# Antibody substitutions against a SET domain methyltransferase

The target was a SET domain-containing protein-lysine N-methyltransferase from a Methylobacteriaceae bacterium.

Target sequence: MQNSKNRIETDDFRGPVLGRTRVGRVANKGRGLIAAERIVAGEVIEQNLCLVLDLEEGRAIAATRLRHYVYLWEEAAAGDMLALAMGNLSFCNHSSRPNAKIELDKDRALVGLRAAQNIEAGAEVTIDYDYPLEFTVHE

Starting Fv, numbered sequentially along its heavy (H:) and light (L:) chains, with target residues left unprefixed below: VH: EVQLQQSGPELEKPGASVKISCMASGYTLSKIVFNWVKQSNGKSLEWIGNIARLLGVARYNQKFKDKATLTVDKSSSTAYMQLKSLTSEDSAVYYCARLDVESKEYDAMAYWGQGTSVTVSS VL: DIVMTQSPATLSVTPGDRVSLSCRASQSDEDNFHWYQQKSHESPRLLIKYKDPVGIPSRFSGSGSGSDFTLSINSVEPEDVGVYYCQNYYGGIVTFGSGTKLEIK

The two are predicted to dock like this:
Amino acid sequence: MQNSKNRIETDDFRGPVLGRTRVGRVANKGRGLIAAERIVAGEVIEQNLCLVLDLEEGRAIAATRLRHYVYLWEEAAAGDMLALAMGNLSFCNHSSRPNAKIELDKDRALVGLRAAQNIEAGAEVTIDYDYPLEFTVHE
Amino acid sequence: EVQLQQSGPELEKPGASVKISCMASGYTLSKIVFNWVKQSNGKSLEWIGNIARLLGVARYNQKFKDKATLTVDKSSSTAYMQLKSLTSEDSAVYYCARLDVESKEYDAMAYWGQGTSVTVSS
Amino acid sequence: DIVMTQSPATLSVTPGDRVSLSCRASQSDEDNFHWYQQKSHESPRLLIKYKDPVGIPSRFSGSGSGSDFTLSINSVEPEDVGVYYCQNYYGGIVTFGSGTKLEIK
Repeated sequence: MQNSKNRIETDDFRGPVLGRTRVGRVANKGRGLIAAERIVAGEVIEQNLCLVLDLEEGRAIAATRLRHYVYLWEEAAAGDMLALAMGNLSFCNHSSRPNAKIELDKDRALVGLRAAQNIEAGAEVTIDYDYPLEFTVHE
Repeated sequence: EVQLQQSGPELEKPGASVKISCMASGYTLSKIVFNWVKQSNGKSLEWIGNIARLLGVARYNQKFKDKATLTVDKSSSTAYMQLKSLTSEDSAVYYCARLDVESKEYDAMAYWGQGTSVTVSS
Repeated sequence: DIVMTQSPATLSVTPGDRVSLSCRASQSDEDNFHWYQQKSHESPRLLIKYKDPVGIPSRFSGSGSGSDFTLSINSVEPEDVGVYYCQNYYGGIVTFGSGTKLEIK
């Protein structure tokens, strides 16, 4: 299909960027996110809709395995809001030397993953779980 | 590197309370989950419960829900366990431990504190 | 309640022996099953997450599936003396086995 074409880049876009990753086993980590193809630094690896959890919902999942699969959405004094991303994104593991970063699109309720360096096919895609919040700019 | 430093030994009377601290040094990760483990007579390990730094929510082994209270100070990355109504059966070494930061699917305790001895005398 | 059955309680071996320690959980989320070593006067140390060694000597390996797991030591060395614990995580609850003490004759 249109792998070399730009993804849909309109204000109404709500769909995913998929197909560049797979979920696979990673030694000592269980499942993780694996590049299915070579990804060039600066490219979007995956982008998908998310469920933004309010404070009560976040606290409800804190004692469950779901606590491992959420991203920081918004920091607040009353408590942090969390997001559960659809697709493969929620399987992305931490590294102190990550090759990717999280980007949020609050207007479109998307969680995105952008390559911070070139990533070879078959390599694990990783982020820093304490990454500063970054936002997608629309124009 | 990440290290867990626990407070020192405690000698207490029956009926008293004790509060043990566990400070995580090194990187401060928002997803730190502190686990507490009791070891009696150098034998069995019993999970007391855990608490997440970011979420502040504790979960307890049912056996310990009326004995232990877990709290966390987010600003200092320090977890606390209070044991109340002490009896001789509470005499043990208590460990704090936390999960591996590079794996989200395994609840394996990759880092352990040095242990805190609690002795309840008659 | 989750029951962890760990056997044997004690292994007395000669250096160079191959040994196996077993652990069964009454309920298990198969891949959330781990092994620890505790040497005298030390804190427990994570050896294996599921079946994967965590920066430990290659003589240690984990195997098993479902709720039955085995820790194997291919050729025991004197430094391996200590107590070995299995750990399960299921339904938000952590449970440890009773331990297997490894001794050198």

All structures and effects on binding described here are a prediction model's estimates, and none was measured.

## The heavy-chain loops

The first variant changed H:serine 30 to valine in CDR-H1 and H:glutamate 102 to leucine in CDR-H3, and it was predicted to bind more weakly than the starting design. H:Val30 kept the backbone hydrogen bond to Asp130 and rested against Leu72, but lacked serine's side-chain bond to Asp130. H:Leu102 only grazed His94, against which the glutamate had packed. Either loss could have been responsible, and the start remained the baseline.

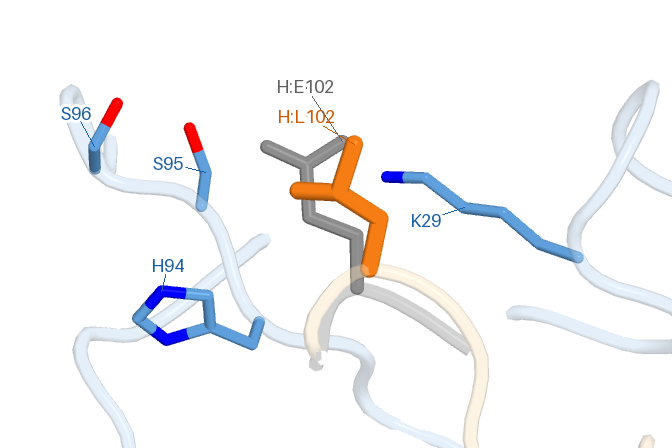
H:glutamate 102 to leucine near Lys29, His94 and Ser96, with the old side chain gray, the new one orange and target residues blue. The close-ups each come from a single predicted structure, whose polar contacts are dashed; a bond that most other predictions lack is treated as absent in the text.

Changing H:serine 103 to glutamate and H:lysine 104 to histidine, both in CDR-H3, left predicted binding about the same. Position 103 still lay against Lys29. H:Lys104 had reached past His68 and Tyr69 to hydrogen-bond with Tyr129 and the backbone of Ser90 and Cys92. The histidine instead packed among His68, Tyr69 and Phe91 and bonded to Asn93, perhaps an even trade. The pair was not kept.

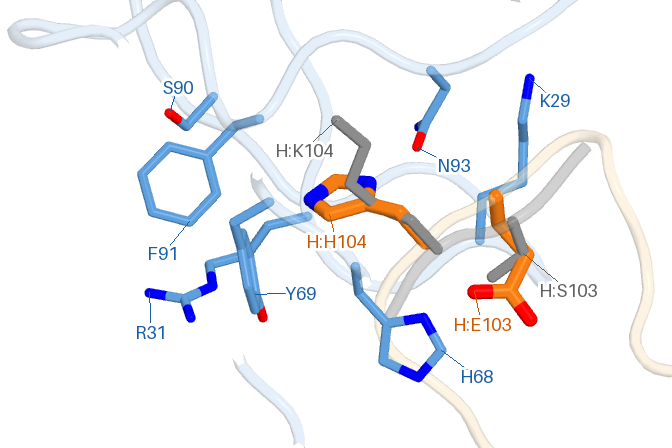
H:serine 103 to glutamate and H:lysine 104 to histidine, with Lys29, His68, Tyr69, Phe91 and Asn93.

In CDR-H2, H:leucine 54 to asparagine with H:valine 57 to aspartate was predicted to be harmless. Position 54 lost its contact with Asp80, while H:Asp57 gave up packing on Ala62 and formed a salt bridge and a backbone hydrogen bond with Arg59. Gains and losses may have cancelled, and the baseline stood.

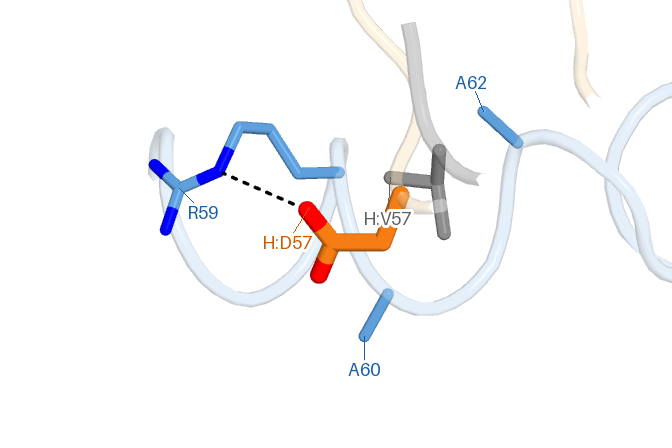
H:valine 57 to aspartate beside Arg59 and Ala62.

Substituting H:alanine 52 to phenylalanine, also in CDR-H2, was predicted to boost binding greatly. The alanine had made no lasting contact, whereas the ring packed against Ala62 and Arg67 on the target's helical surface. Nearby, H:Leu54 settled against Leu72. An aromatic ring suits both alanine's methyl group and arginine's long, flat-tipped side chain, so it probably filled an empty space. This variant became the baseline.

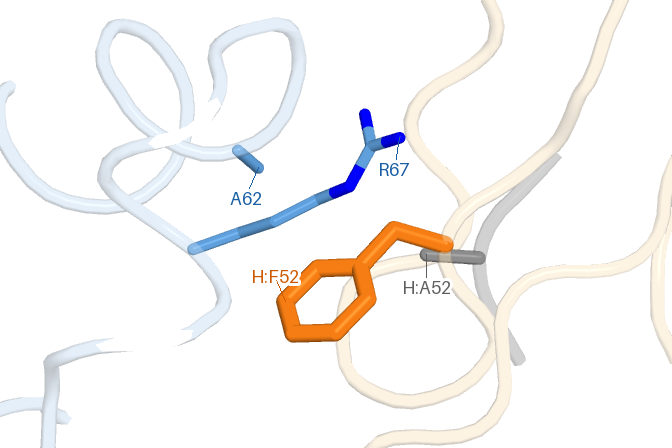
H:alanine 52 to phenylalanine, with Ala62 and Arg67.

## CDR-H1, CDR-H2 and the neighboring light chain

Predicted binding was weaker with H:leucine 55 to isoleucine in CDR-H2 and L:tyrosine 89 to phenylalanine in CDR-L3. H:Leu55 had fitted against Gly58, Arg59 and Ala62, with a backbone hydrogen bond to Arg59. Isoleucine, which branches closer to the backbone, retained only Ala62. L:Tyr89 had merely brushed Arg65 and Arg67, and phenylalanine made no steady contact. A poorer fit at H:55 seemed the likelier cause, though it was not tested alone. Both substitutions were dropped.

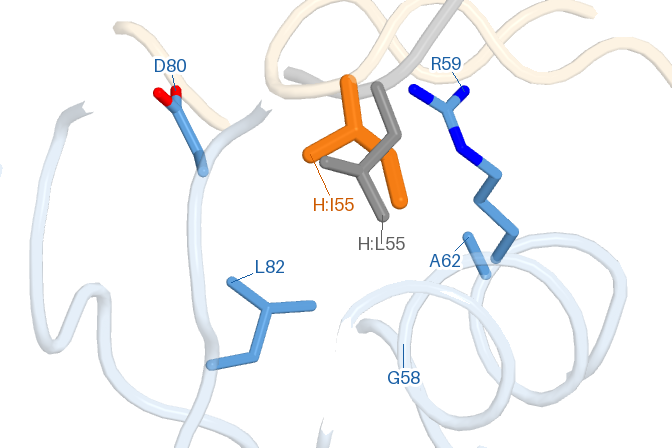
H:leucine 55 to isoleucine, with Gly58, Arg59 and Ala62.

A variant combining H:serine 30 to lysine with L:tyrosine 89 to asparagine was predicted to bind more tightly. H:Lys30 preserved the backbone bond to Asp130, packed against that residue and reached Glu75 to form a salt bridge. L:Asn89 had no steady target contact, but H:Asn50 gained a hydrogen bond to Arg67. A positive charge suited this acidic patch, although the variant could not separate the two contributions. Both entered the baseline.

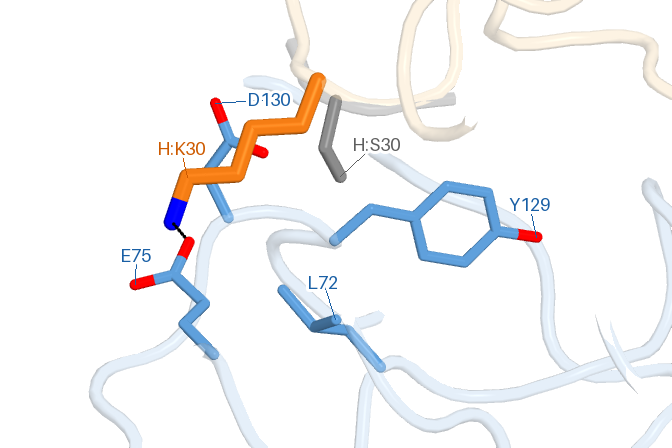
H:serine 30 to lysine, with Leu72, Glu75 and Asp130.

Reverting H:phenylalanine 52 to alanine made predicted binding far weaker. The packing on Ala62 and Arg67 disappeared, and CDR-H1 contacts shifted too, with H:Tyr27 exchanging its hydrogen bond to His94 for one to Asp128. The ring had now mattered in two backgrounds, and it stayed.

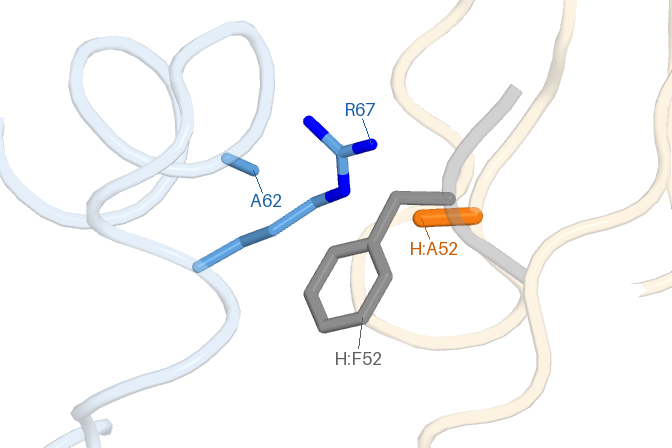
H:phenylalanine 52 to alanine, with Ala62 and Arg67.

Together, H:leucine 29 to asparagine in CDR-H1 and L:valine 54 to leucine in CDR-L2 were predicted to be harmful. H:Leu29 had nestled among His94, Tyr129 and Asp130, but the polar asparagine touched only Asp130. Neither residue at L:54 held a contact with the target. Lost nonpolar packing against the rings was a plausible explanation, though the paired change left this unproven. The baseline was retained.

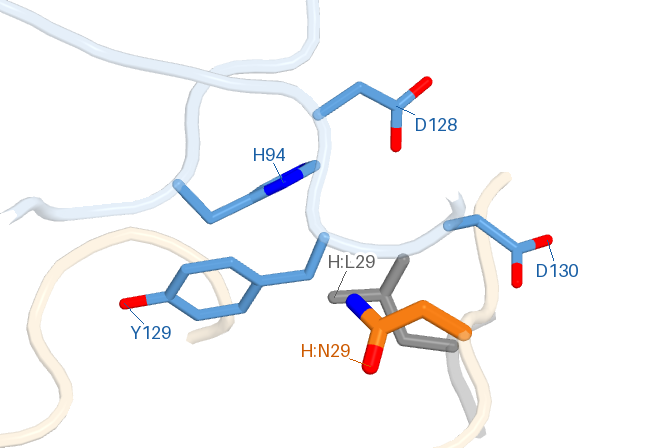
H:leucine 29 to asparagine among His94, Tyr129 and Asp130.

## Charged residues around the interface

In CDR-L1, L:aspartate 31 to glutamine ranked about level with the baseline and was not adopted. A salt bridge to Arg25 gave way to a glancing contact. That ion pair apparently contributed little, as is common when water competes for the charges.

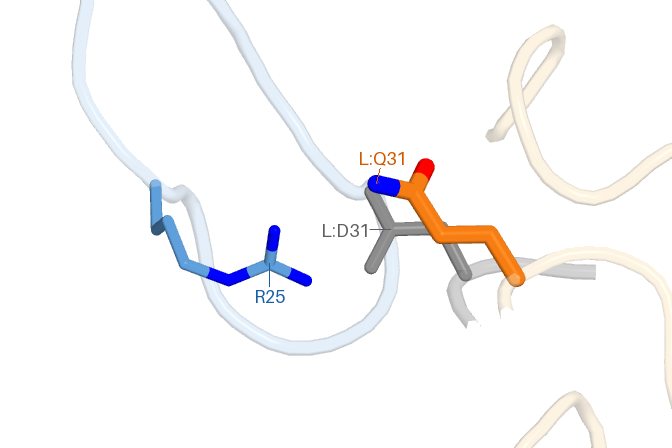
L:aspartate 31 to glutamine beside Arg25.

Changing H:arginine 59 to glutamine in CDR-H2 was predicted to be neutral. Both side chains hydrogen-bonded to the backbone of Ala63, which suggested that a neutral donor could do the job of a charged one. The baseline kept its arginine.

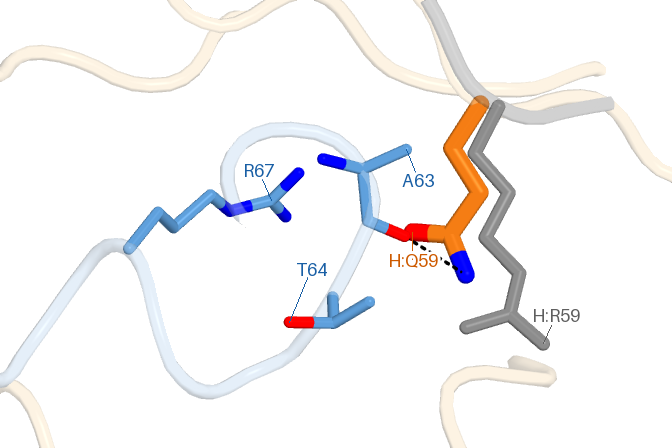
H:arginine 59 to glutamine, with Ala63, Thr64 and Arg67.

With H:glutamate 105 to valine in CDR-H3, the design was predicted to bind much more weakly. The glutamate had formed a salt bridge with Arg31, hydrogen-bonded to that residue's backbone and to Tyr69, and packed against both. Valine kept only the packing on Arg31, and H:Glu102 also lost its hold on His94 and Ser96. The carboxylate seemed to anchor a polar network that a short hydrocarbon could not maintain, so it was retained.

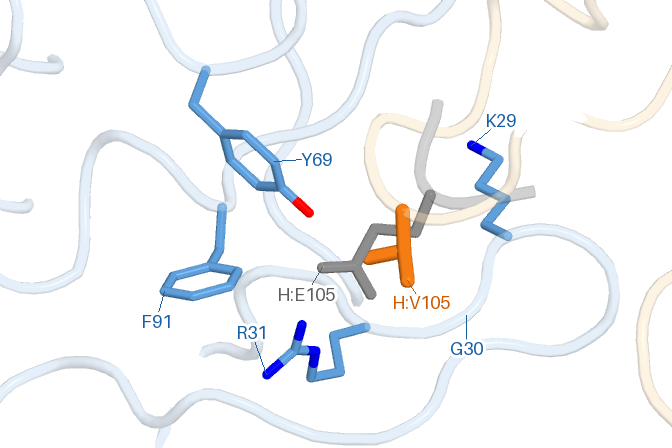
H:glutamate 105 to valine, with Arg31 and Tyr69.

The substitution of H:arginine 53 to threonine in CDR-H2 ranked far worse and was discarded. Neither side chain had a steady target contact, so direct interactions did not explain the result. H:Leu55 lost its packing on Ala62 and H:Glu102 its bond to Ser96, hinting at an indirect effect on loop positioning.

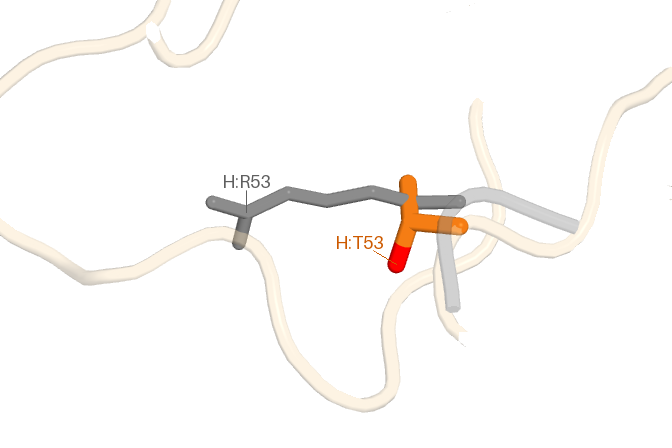
H:arginine 53 to threonine, with no target residue close enough to be drawn.

## The surface around Asn28 and the patch at Asp130

Pairing L:aspartate 29 to serine in CDR-L1 with L:aspartate 52 to glycine in CDR-L2 made little difference to predicted binding. The former removed a salt bridge to Arg65, and the latter removed a hydrogen bond and most of the packing at Asn28. These contacts appeared dispensable, but the baseline was left as it was.

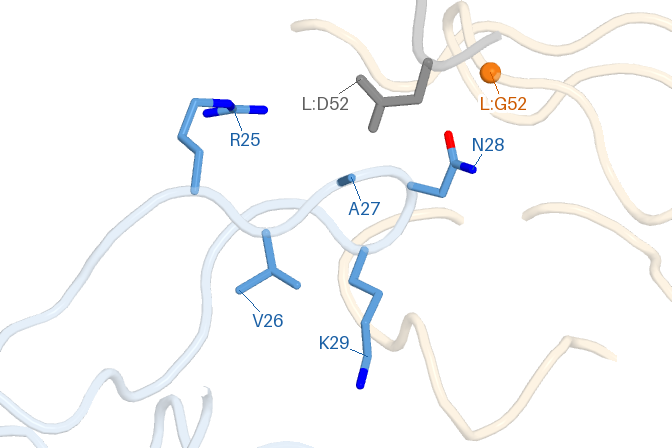
L:aspartate 52 to glycine near Ala27, Asn28 and Lys29.

In CDR-H3, H:tyrosine 106 to glycine was predicted to diminish binding sharply. The tyrosine had lain across Asn28, Lys29 and Gly30 and hydrogen-bonded to Arg25. Glycine only skimmed His68, and new packing of L:Tyr50 on Gly30 did not compensate. Losing the ring's broad coverage, and perhaps loosening the loop, probably accounted for the drop. The tyrosine stayed.

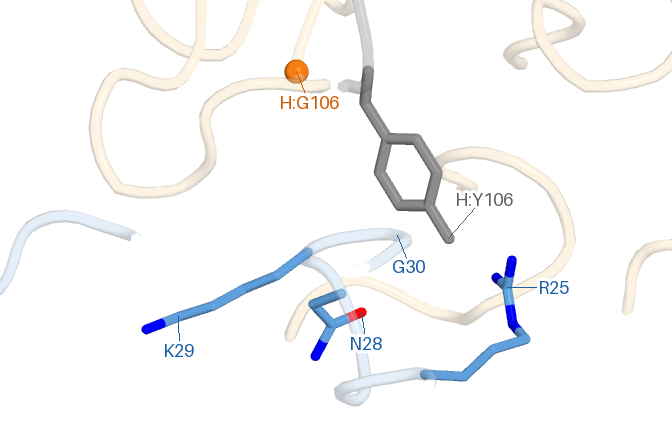
H:tyrosine 106 to glycine, with Arg25, Asn28, Lys29 and Gly30.

Predicted binding was much weaker after changing H:lysine 30 to threonine. Threonine hydrogen-bonded to Asp130 through backbone and side chain, as the original serine had, but made no contact with Glu75. This single substitution supported lysine's role in the earlier paired gain, probably through its length and charge. The baseline kept H:Lys30.

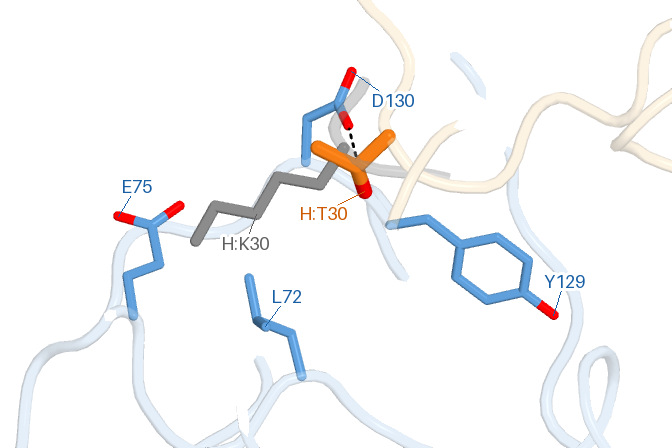
H:lysine 30 to threonine, with Glu75 and Asp130.

## What this target wants from a binder

The best design carried H:alanine 52 to phenylalanine, H:serine 30 to lysine and L:tyrosine 89 to asparagine. It ranked far better than the start, and its interface was predicted with confidence.

Final sequence: VH: EVQLQQSGPELEKPGASVKISCMASGYTLKKIVFNWVKQSNGKSLEWIGNIFRLLGVARYNQKFKDKATLTVDKSSSTAYMQLKSLTSEDSAVYYCARLDVESKEYDAMAYWGQGTSVTVSS VL: DIVMTQSPATLSVTPGDRVSLSCRASQSDEDNFHWYQQKSHESPRLLIKYKDPVGIPSRFSGSGSGSDFTLSINSVEPEDVGVYYCQNNYGGIVTFGSGTKLEIK

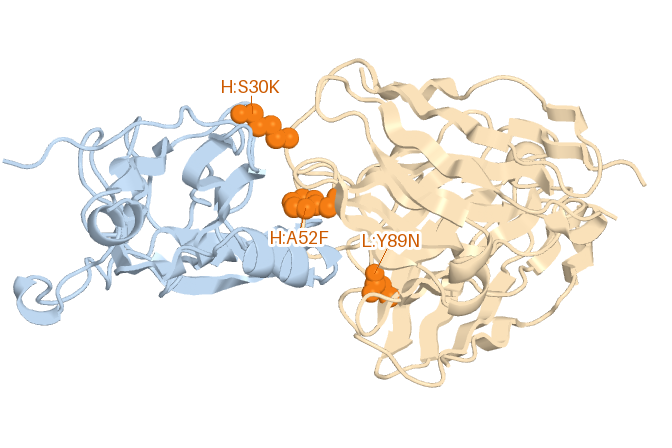
The final complex, with the target pale blue, the binder pale orange and side chains that differ from the start as orange spheres.

The predictions favored an interface carried by the heavy chain: an aromatic ring at H:52 against Ala62 and Arg67, a long positive side chain at H:30 reaching Glu75, a carboxylate at H:105 engaging Arg31 and Tyr69, and a tyrosine at H:106 covering Asn28 to Gly30. They also favored keeping H:Arg53 despite its lack of direct contact. Leucines at H:29 and H:55 looked preferable, on the weaker evidence of paired substitutions.

The light-chain aspartates at L:29, L:31 and L:52 tolerated replacement, as did H:59 and the pairs H:54 with H:57 and H:103 with H:104, though none of these changes brought a predicted gain. The changes to avoid were shrinking the aromatic anchors, removing the charge at H:30 or H:105, and assuming that a residue without target contacts was free to vary.